# Side-chain substitutions in a minibinder against a SAR116 tRNA-binding protein

The target is a tRNA-binding protein from a SAR116 cluster bacterium.

Target sequence: MLSSNNEEISINDFSKLNLVLGTILEASKNVKAKKPAYILKIDFGTKVGLKYTSAQITNYPLKELIGRQVVAVCNLPSKKVAGFTSEVLILGAISGKNVHLLRPDIELENGTLIG

Starting binder sequence: GILARIRRSFRERLKIFLGNPEILDEADARRAAERLADGMERQVESVLREQLAEELGEGERERAYEEMRRAFRADIERFIEEFRRVKAEWLRRQ

Predicted structure:
């Protein structure tokens, strides 16, 4: 169903997003979350730094997330999720109940801009 | 140059798997290292094709690619030796 939220945006609107490549260093269960979620520690390079987020990506075993590169928006206001402060929003493709994380098909430097 | 930086980055990234509670045994560590190497090999291929193509001929690029692949494999074996040492030390302290 289409609605007014299909409104066109400008390239300047898109350019406001700080989309950055990072590498997951640590992942663990978010035990306080009502829906299954993981807490992630992500390295976005020297400019953006280390960031934490809670993400509903439990279709991945935790060990497969360690060292995995992800794409995130890094300039949203921090948001409290289940008593945890999420600093970034990682991007994924939604397929049913599963989330499939976005990443380049090659390894790149942390902090690489996404455009 | 750039290939040396990629190899250094690979070695630094392997350290993520040392002491990580979700990387439980040597098989897990090797799988993680091999996944990373696959991605780094694709980066090497991209660099050779896109940044060094005017500097290196096709044969030179093929040799550089294979040299980097061999280097990554050697780095994985050194990493596995280090993983074993870290795991053994942890077990002794239990």
């Amino acid at each position: 169903m289409l609605s007014s939220n299909n409104e066109e945006i400008s390239i300047n609107d898109f350019s406001k997003l700080n989309l950055v490549l990072g590498t997951i260093l640590e992942a663990s269960k978010n035990v306080k979350a009502k829906k299954p979620a993981y807490i992630l520690k992500i390295d976005f390079g020297t400019k953006v730094g280390l960031k934490y987020t809670s993400a509903q990506i439990t279709n991945y075993p935790l060990k497969e997330l360690i060292g995995r590169q992800v794409v995130a928006v890094c300039n949203l206001p921090s948001k409290k999720v289940a008593g945890f402060t999420s600093e970034v929003l990682i991007l994924g493709a939604i397929s049913g109940k599963n989330v499939h994380l976005l990443r380049p098909d090659i390894e790149l430097e942390n902090g690489t801009l996404i455009g | 140059g750039i290939l040396a930086r990629i190899r250094r980055s690979f070695r630094e990234r392997l350290k993520i798997f040392l002491g990580n509670p979700e990387i439980l045994d040597e098989a897990d560590a090797r799988r993680a290292a091999e996944r990373l190497a696959d991605g780094m090999e694709r980066q090497v291929e991209s660099v050779l094709r896109e940044q060094l193509a005017e500097e290196l001929g096709e044969g030179e690029r093929e040799r550089a690619y294979e040299e980097m692949r061999r280097a990554f494999r050697a780095d994985i074996e050194r990493f596995i030796e280090e993983f074993r040492r870290v795991k053994a030390e942890w077990l002794r302290r239990q």

All structures and outcomes here are computed rather than measured, and real binding may differ.

## Trial 1. Positions 13 and 31

Binder arginine 13 changes to leucine and arginine 31 to phenylalanine. Arg13, in helix 1, hydrogen-bonds to the backbone of target Gly67, rests against Gln69 and forms a salt bridge with Glu107. Arg31, in helix 2, lies near the like-charged target Lys63. The calculation strongly disfavors the pair, and the binder cannot be placed reliably. Leucine cannot make Arg13's polar bonds, a plausible cause, although neither substitution is isolated.

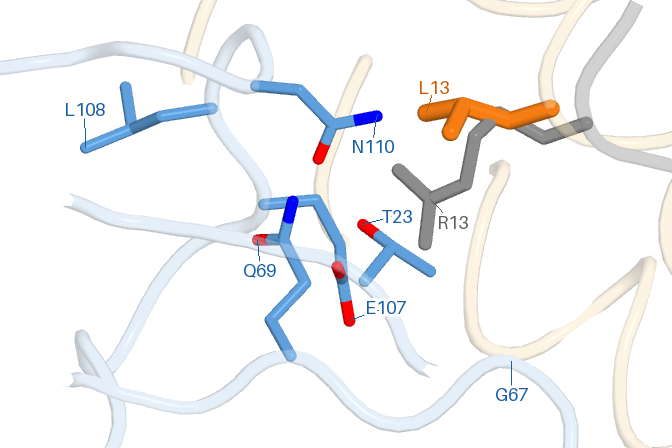
Arginine 13 to leucine near target Gly67, Gln69 and Glu107, with the old side chain gray, the new one orange and target residues blue. Here and below, any dashes link polar atoms that lie close in one sampled model; the text follows the consensus of the predictions, so the two can differ.

## Trial 2. Position 17

Binder phenylalanine 17, which lies against target Ile66 and Gly67 from helix 1, changes to serine. Predicted binding is much weaker, with no dependable binding arrangement. A small polar group probably leaves this nonpolar patch uncovered.

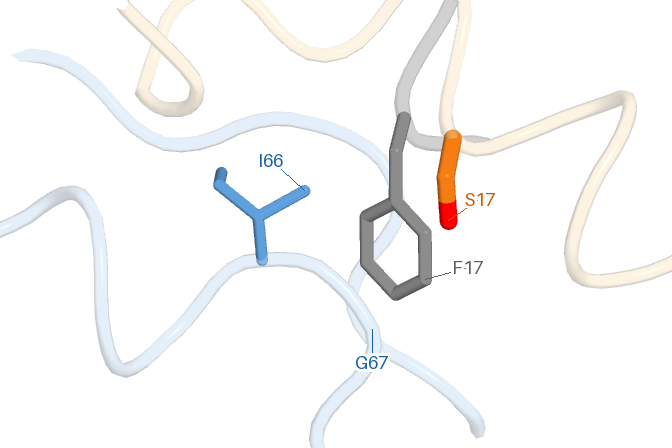
Phenylalanine 17 to serine, overlaid on the earlier pose, beside target Ile66 and Gly67.

## Trial 3. Position 42

The substitution is arginine 42 to tryptophan, in helix 2. The arginine hydrogen-bonds to the backbone of target Asp105 and leans on Ile106. The calculation heavily disfavors the change and leaves the complex uncertain. A rigid ring presumably cannot reach the backbone as flexible arginine does.

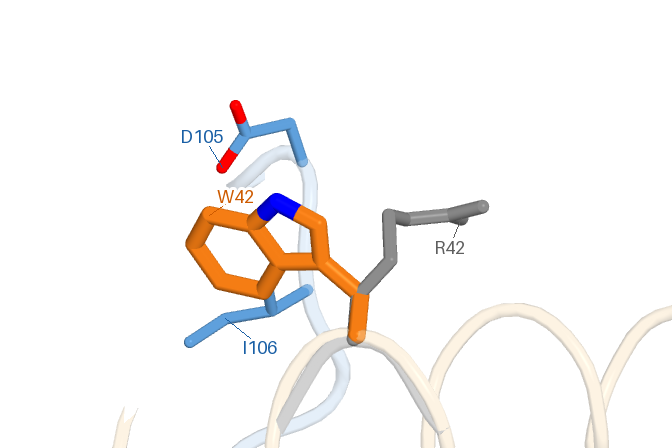
Arginine 42 to tryptophan, overlaid on the earlier pose, beside target Asp105 and Ile106.

## Trial 4. Positions 13, 23 and 42

Arginine 13 changes to proline, isoleucine 23 to valine and arginine 42 to lysine. Both arginines bond to the target backbone, while Ile23, in the binder's loop, grazes target Lys63 and Ile66. Predicted binding is far weaker, and no trustworthy placement emerges. Proline could both remove Arg13's bonds and distort helix 1, but the three effects cannot be separated.

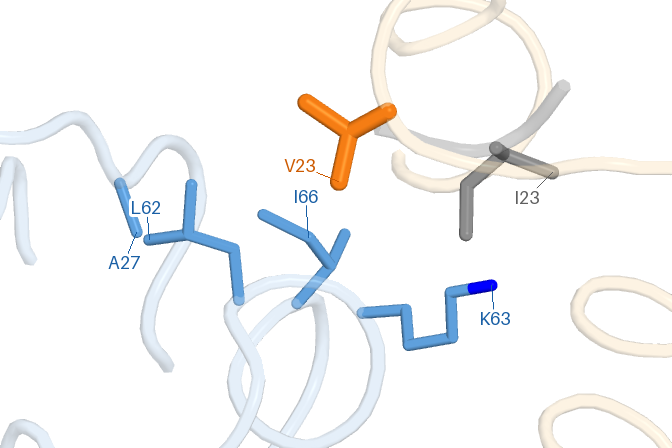
Isoleucine 23 to valine near target Leu62, Lys63 and Ile66.

## Trial 5. Positions 17 and 43

Phenylalanine 17 changes to leucine and glutamine 43 to asparagine. Phe17 covers target Ile66 and Gly67; Gln43, in helix 2, only brushes target Ile106, Glu107 and Leu108. The variant is strongly disfavored by the calculation, and its position on the target is unresolved. Both replacements are smaller, so either may fall short of the surface.

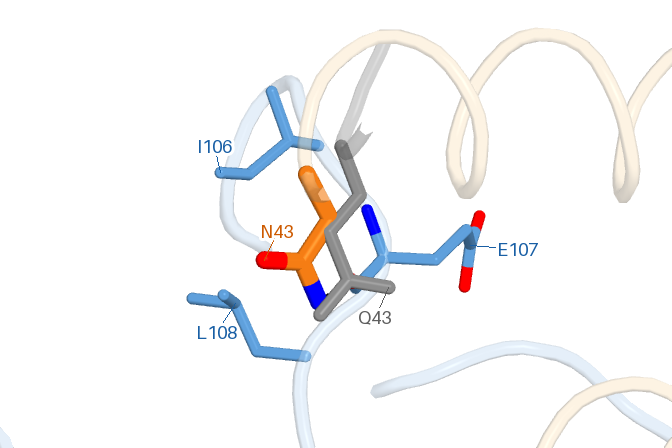
Glutamine 43 to asparagine near target Ile106, Glu107 and Leu108.

## Trial 6. Position 22

Glutamate 22, a binder loop residue resting against target Leu62 and Lys63, changes to aspartate. Predicted binding is much stronger, and this becomes the best design so far. Asp22 has no persistent target contact, but neighboring Ile23 now sits against target Ile66. The shorter side chain may let the loop settle closer, though the contacts hardly explain so large a gain.

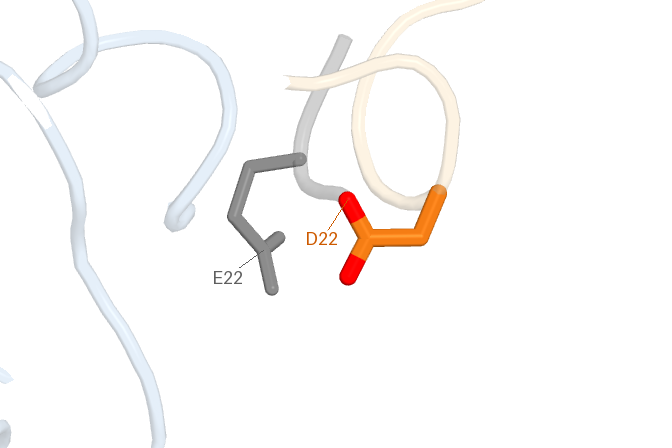
Glutamate 22 to aspartate, with the old binder overlaid on the new pose and no target residue close enough to draw.

## Trial 7. Position 28

Binder aspartate 28, which lies against target Lys63 and forms a salt bridge with it from helix 2, changes to alanine. The calculation disfavors this by a wide margin and finds no reliable docking. The charge pair probably secures this end of the interface.

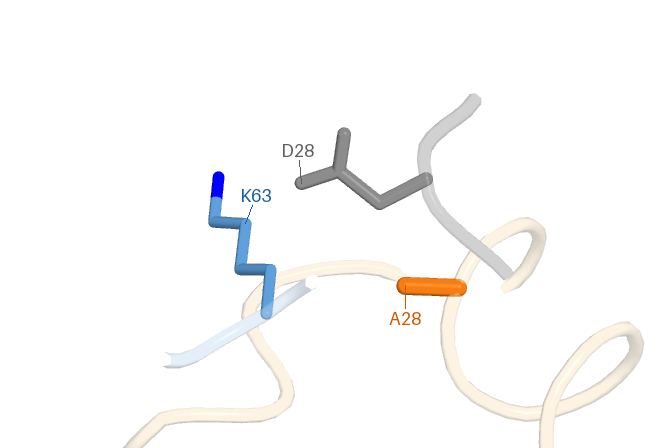
Aspartate 28 to alanine beside target Lys63.

## Trial 8. Position 13

Arginine 13, the binder's link to target Gly67, Gln69 and Glu107, changes to tyrosine. Predicted binding is far weaker, and the binder's placement becomes uncertain. Tyrosine can donate a hydrogen bond but has no positive charge, which suggests that length and polarity alone are insufficient.

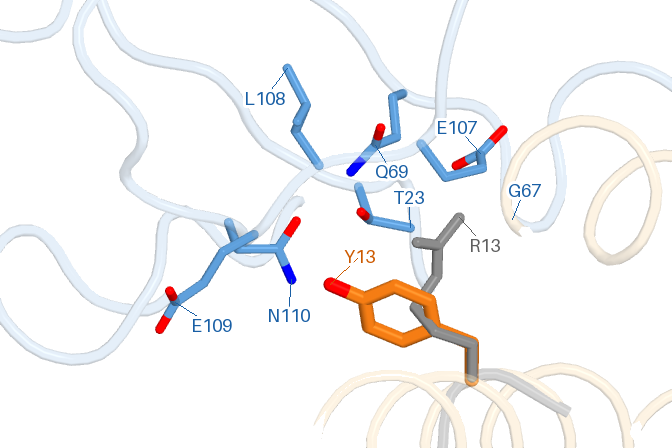
Arginine 13 to tyrosine, overlaid on the earlier pose, near target Gly67, Gln69 and Glu107.

## Trial 9. Positions 23, 43 and 80

Isoleucine 23 changes to valine, glutamine 43 to arginine and isoleucine 80 to glutamate. Ile23 contacts target Leu62, Lys63 and Ile66, Gln43 skims target residues 106 to 108, and Ile80, in helix 3, has no lasting target contact. The calculation favors the combination, and all three are carried forward. Val23 keeps Leu62 and Lys63, Glu80 stays off the interface, and Arg43 lies along target Glu109, forming a salt bridge. That pairing is a likely contributor, but is not tested alone.

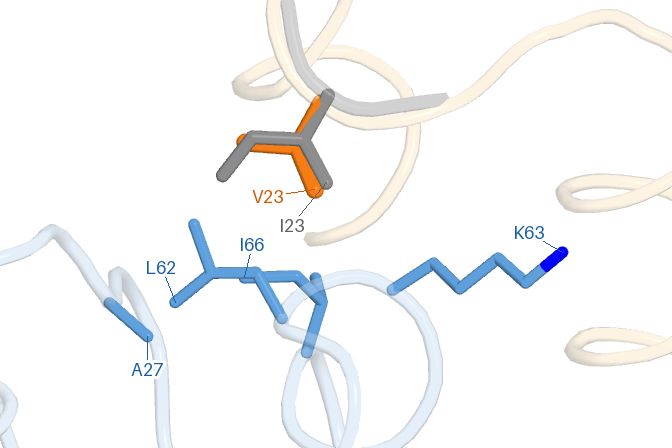
Isoleucine 23 to valine beside target Leu62, Lys63 and Ile66.

## Trial 10. Position 39

Binder glycine 39, in helix 2, changes to valine. The glycine shares a backbone-to-backbone hydrogen bond with target Glu107. Predicted binding is much weaker. Val39 presses against target Ile106 and Glu107 without that bond. Binder Arg43 gains a salt bridge to Glu107, but Leu36 and Arg42 lose their packing on the target. The branched side chain seems to wedge the two backbones apart.

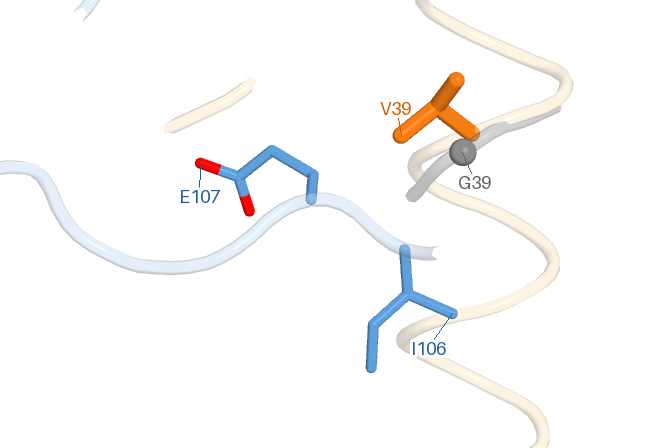
Glycine 39 to valine beside target Ile106 and Glu107.

## Trial 11. Position 36

Leucine 36, which rests on target Glu107 from helix 2, changes to lysine. The substitution is disfavored by the calculation. Lys36 keeps that contact and adds a salt bridge to Glu107 and a hydrogen bond to the target Gly67 backbone. Binder Arg13, however, loses its Gly67 bond and Gln69 contact, bonding instead to the backbone of target Leu108. The lysine apparently competes for a site that the arginine fills better.

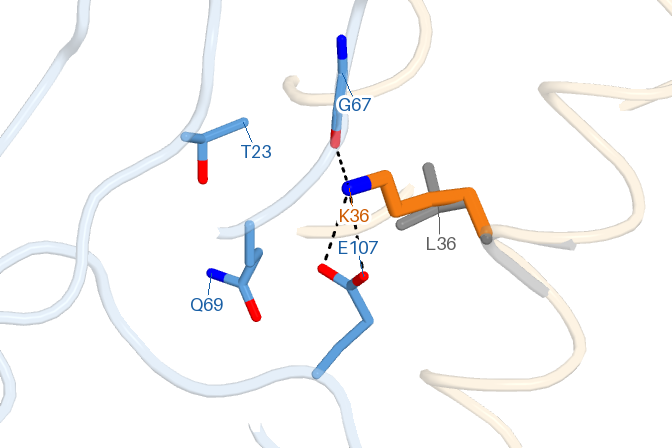
Leucine 36 to lysine near target Gly67, Gln69 and Glu107.

## Trial 12. Positions 24 and 43

Leucine 24 changes to phenylalanine and arginine 43 to tryptophan. Leu24, in the loop, touches target Lys63, and Arg43 pairs with target Glu109. Predicted binding is stronger, making this the best design so far. Phe24 spans Lys63 and Ile66, while binder Phe17 draws back from Ile66. Trp43 lies across target Glu107, Leu108 and Glu109. Broader coverage by the two rings may outweigh the lost salt bridge, although their shares are unknown.

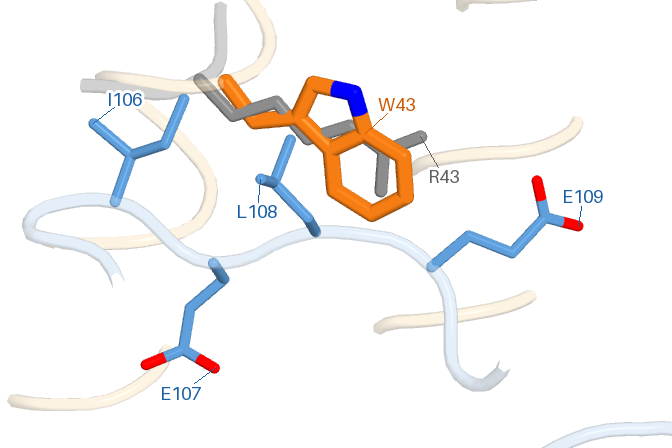
Arginine 43 to tryptophan beside target Glu107, Leu108 and Glu109.

## Trial 13. Positions 20 and 80

Asparagine 20 changes to histidine and glutamate 80 to isoleucine. Asn20, in the loop, hydrogen-bonds to the backbone of target Leu25 and touches Ile66; Glu80 has no stable target contact. Predicted binding is essentially unchanged, and neither substitution is kept. His20 preserves both interactions and adds target Glu26, binder Phe17 regains Ile66, and Ile80 remains off the interface. Histidine seems able to stand in for asparagine.

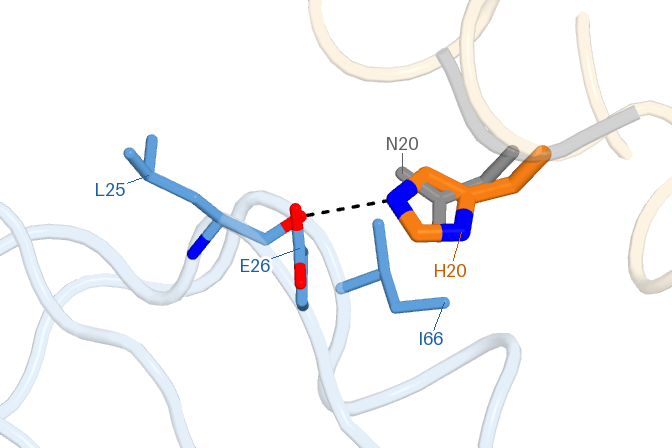
Asparagine 20 to histidine beside target Leu25, Glu26 and Ile66.

## Trial 14. Positions 20, 28 and 36

Asparagine 20 changes to arginine, aspartate 28 to serine and leucine 36 to tyrosine. The original residues respectively bond to the target Leu25 backbone, pair with Lys63 and rest on Glu107. The calculation strongly disfavors the set. Arg20 bonds to the backbone of target Ala27 instead, and Ser28 scarcely reaches Lys63. Tyr36 takes the Gly67 backbone bond, while binder Arg13 shifts to target Leu108 and leaves Thr23 and Gln69. The lost salt bridge and displaced arginine echo trials 7 and 11, and both may contribute.

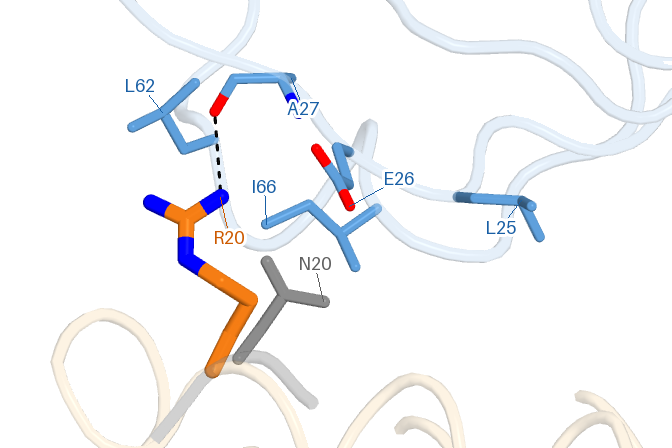
Asparagine 20 to arginine near target Leu25, Ala27 and Ile66.

## Trial 15. Positions 17 and 20

Phenylalanine 17, now only brushing target Ile66 and Gly67, changes to histidine, and asparagine 20, bonded to target Leu25, changes to leucine. Predicted binding is far weaker. Both new residues touch Ile66, but the Leu25 bond disappears, binder Ile16 leaves Gly67, and Val23 loses a contact with Ile66. Leucine's inability to donate a side-chain hydrogen bond may matter, though His17 could share the blame.

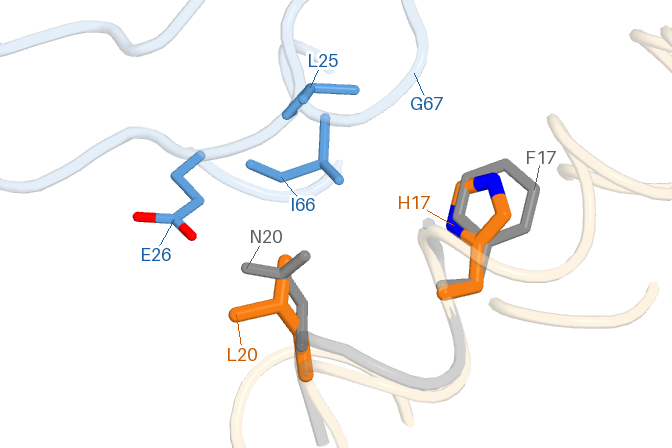
Asparagine 20 to leucine and phenylalanine 17 to histidine near target Leu25, Ile66 and Gly67.

## Trial 16. Positions 17 and 36

Phenylalanine 17 changes to methionine and leucine 36 to phenylalanine. Phe17 lightly touches target Ile66 and Gly67, and Leu36 contacts Glu107. The pair is disfavored by the calculation. Met17 makes no consistent target contact, Phe36 trades Glu107 for Gly67, and binder Arg13 also leans on Gly67. Reduced coverage at either position could be responsible.

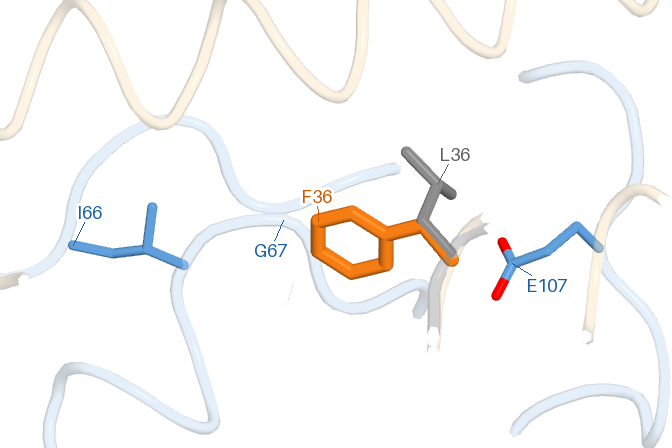
Leucine 36 to phenylalanine near target Ile66, Gly67 and Glu107.

## Trial 17. Position 13

Arginine 13 changes to valine. The arginine lies against target Thr23 and Gln69 while bonding to Gly67 and Glu107. Predicted binding is much weaker, with no credible arrangement of the complex. Like tyrosine, valine lacks the charge, and it is probably also too short to span these partners.

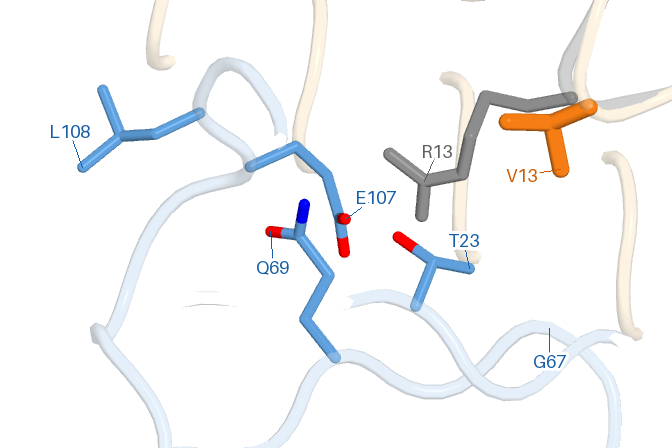
Arginine 13 to valine, overlaid on the earlier pose, near target Thr23, Gly67, Gln69 and Glu107.

## Trial 18. Position 20

Asparagine 20, which bonds to target Leu25 and touches Ile66, changes to histidine on its own. The calculation rates the two about equally, and Asn20 stays. His20 again retains both interactions and reaches target Glu26, suggesting that the extra contact adds little.

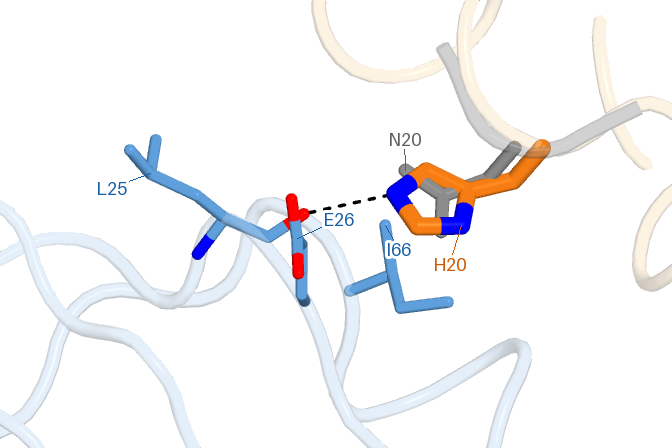
Asparagine 20 to histidine near target Leu25, Glu26 and Ile66.

## Trial 19. Positions 5, 13 and 17

In helix 1, arginine 5 changes to isoleucine, arginine 13 to asparagine and phenylalanine 17 to methionine. Arg5 grazes target Glu109, Arg13 bridges Gly67 and Glu107, and Phe17 skims Ile66 and Gly67. The calculation heavily disfavors the variant and cannot position it with confidence. Losing Arg13 is a likely cause, given trials 8 and 17, but the other substitutions may contribute.

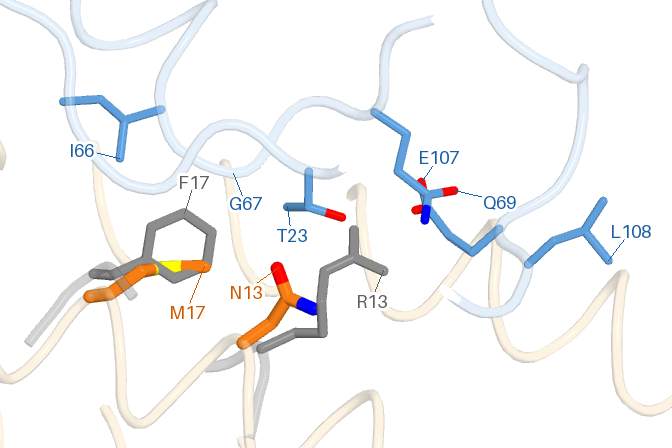
Arginine 13 to asparagine and phenylalanine 17 to methionine, overlaid on the earlier pose, near target Ile66, Gly67 and Glu107.

## The final design and the target's preferences

The best design overall comes from trial 12 and differs from the start by Asp22, Val23, Phe24, Trp43 and Glu80. Its interface is modelled with confidence, and its predicted binding is much stronger than the starting design's.

Final binder sequence: GILARIRRSFRERLKIFLGNPDVFDEADARRAAERLADGMERWVESVLREQLAEELGEGERERAYEEMRRAFRADIERFEEEFRRVKAEWLRRQ

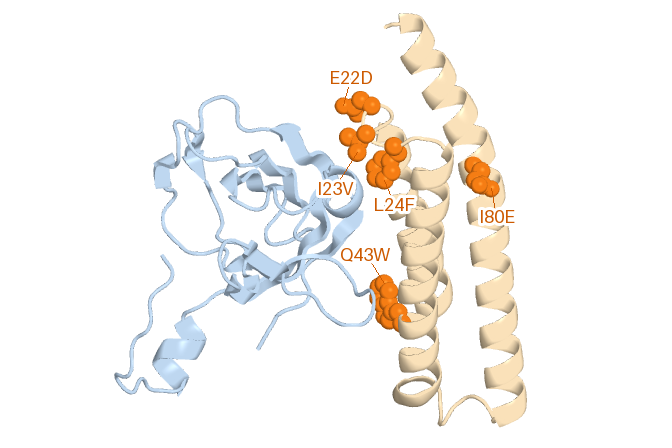
The final complex, with the target pale blue, the binder pale orange and side chains that differ from the start as orange spheres.

The predictions favor a binder that reaches the target's exposed backbone and pairs with its charges. Arginine at binder position 13 joins target Gly67 and Glu107, aspartate at 28 pairs with Lys63, and arginine at 42 bonds to the Asp105 backbone. Glycine at 39 leaves room for a backbone bond to Glu107, and asparagine or histidine at 20 bonds to Leu25.

Around these bonds, the predictions favor nonpolar cover. Binder Ile16, Phe17, Val23 and Phe24 face the target patch formed by Leu25, Leu62, Lys63, Ile66 and Gly67, while Leu36, Met40 and Trp43 cover target residues 107 to 109. The rings at 24 and 43 are supported only as a pair. Aspartate is preferred to glutamate at 22, despite making less contact.

The changes to avoid, by these predictions, are replacing Arg13 or Phe17, removing the charge at 28, adding bulk at 39, putting tryptophan at 42, and placing a long hydrogen-bond donor at 36 that competes with Arg13.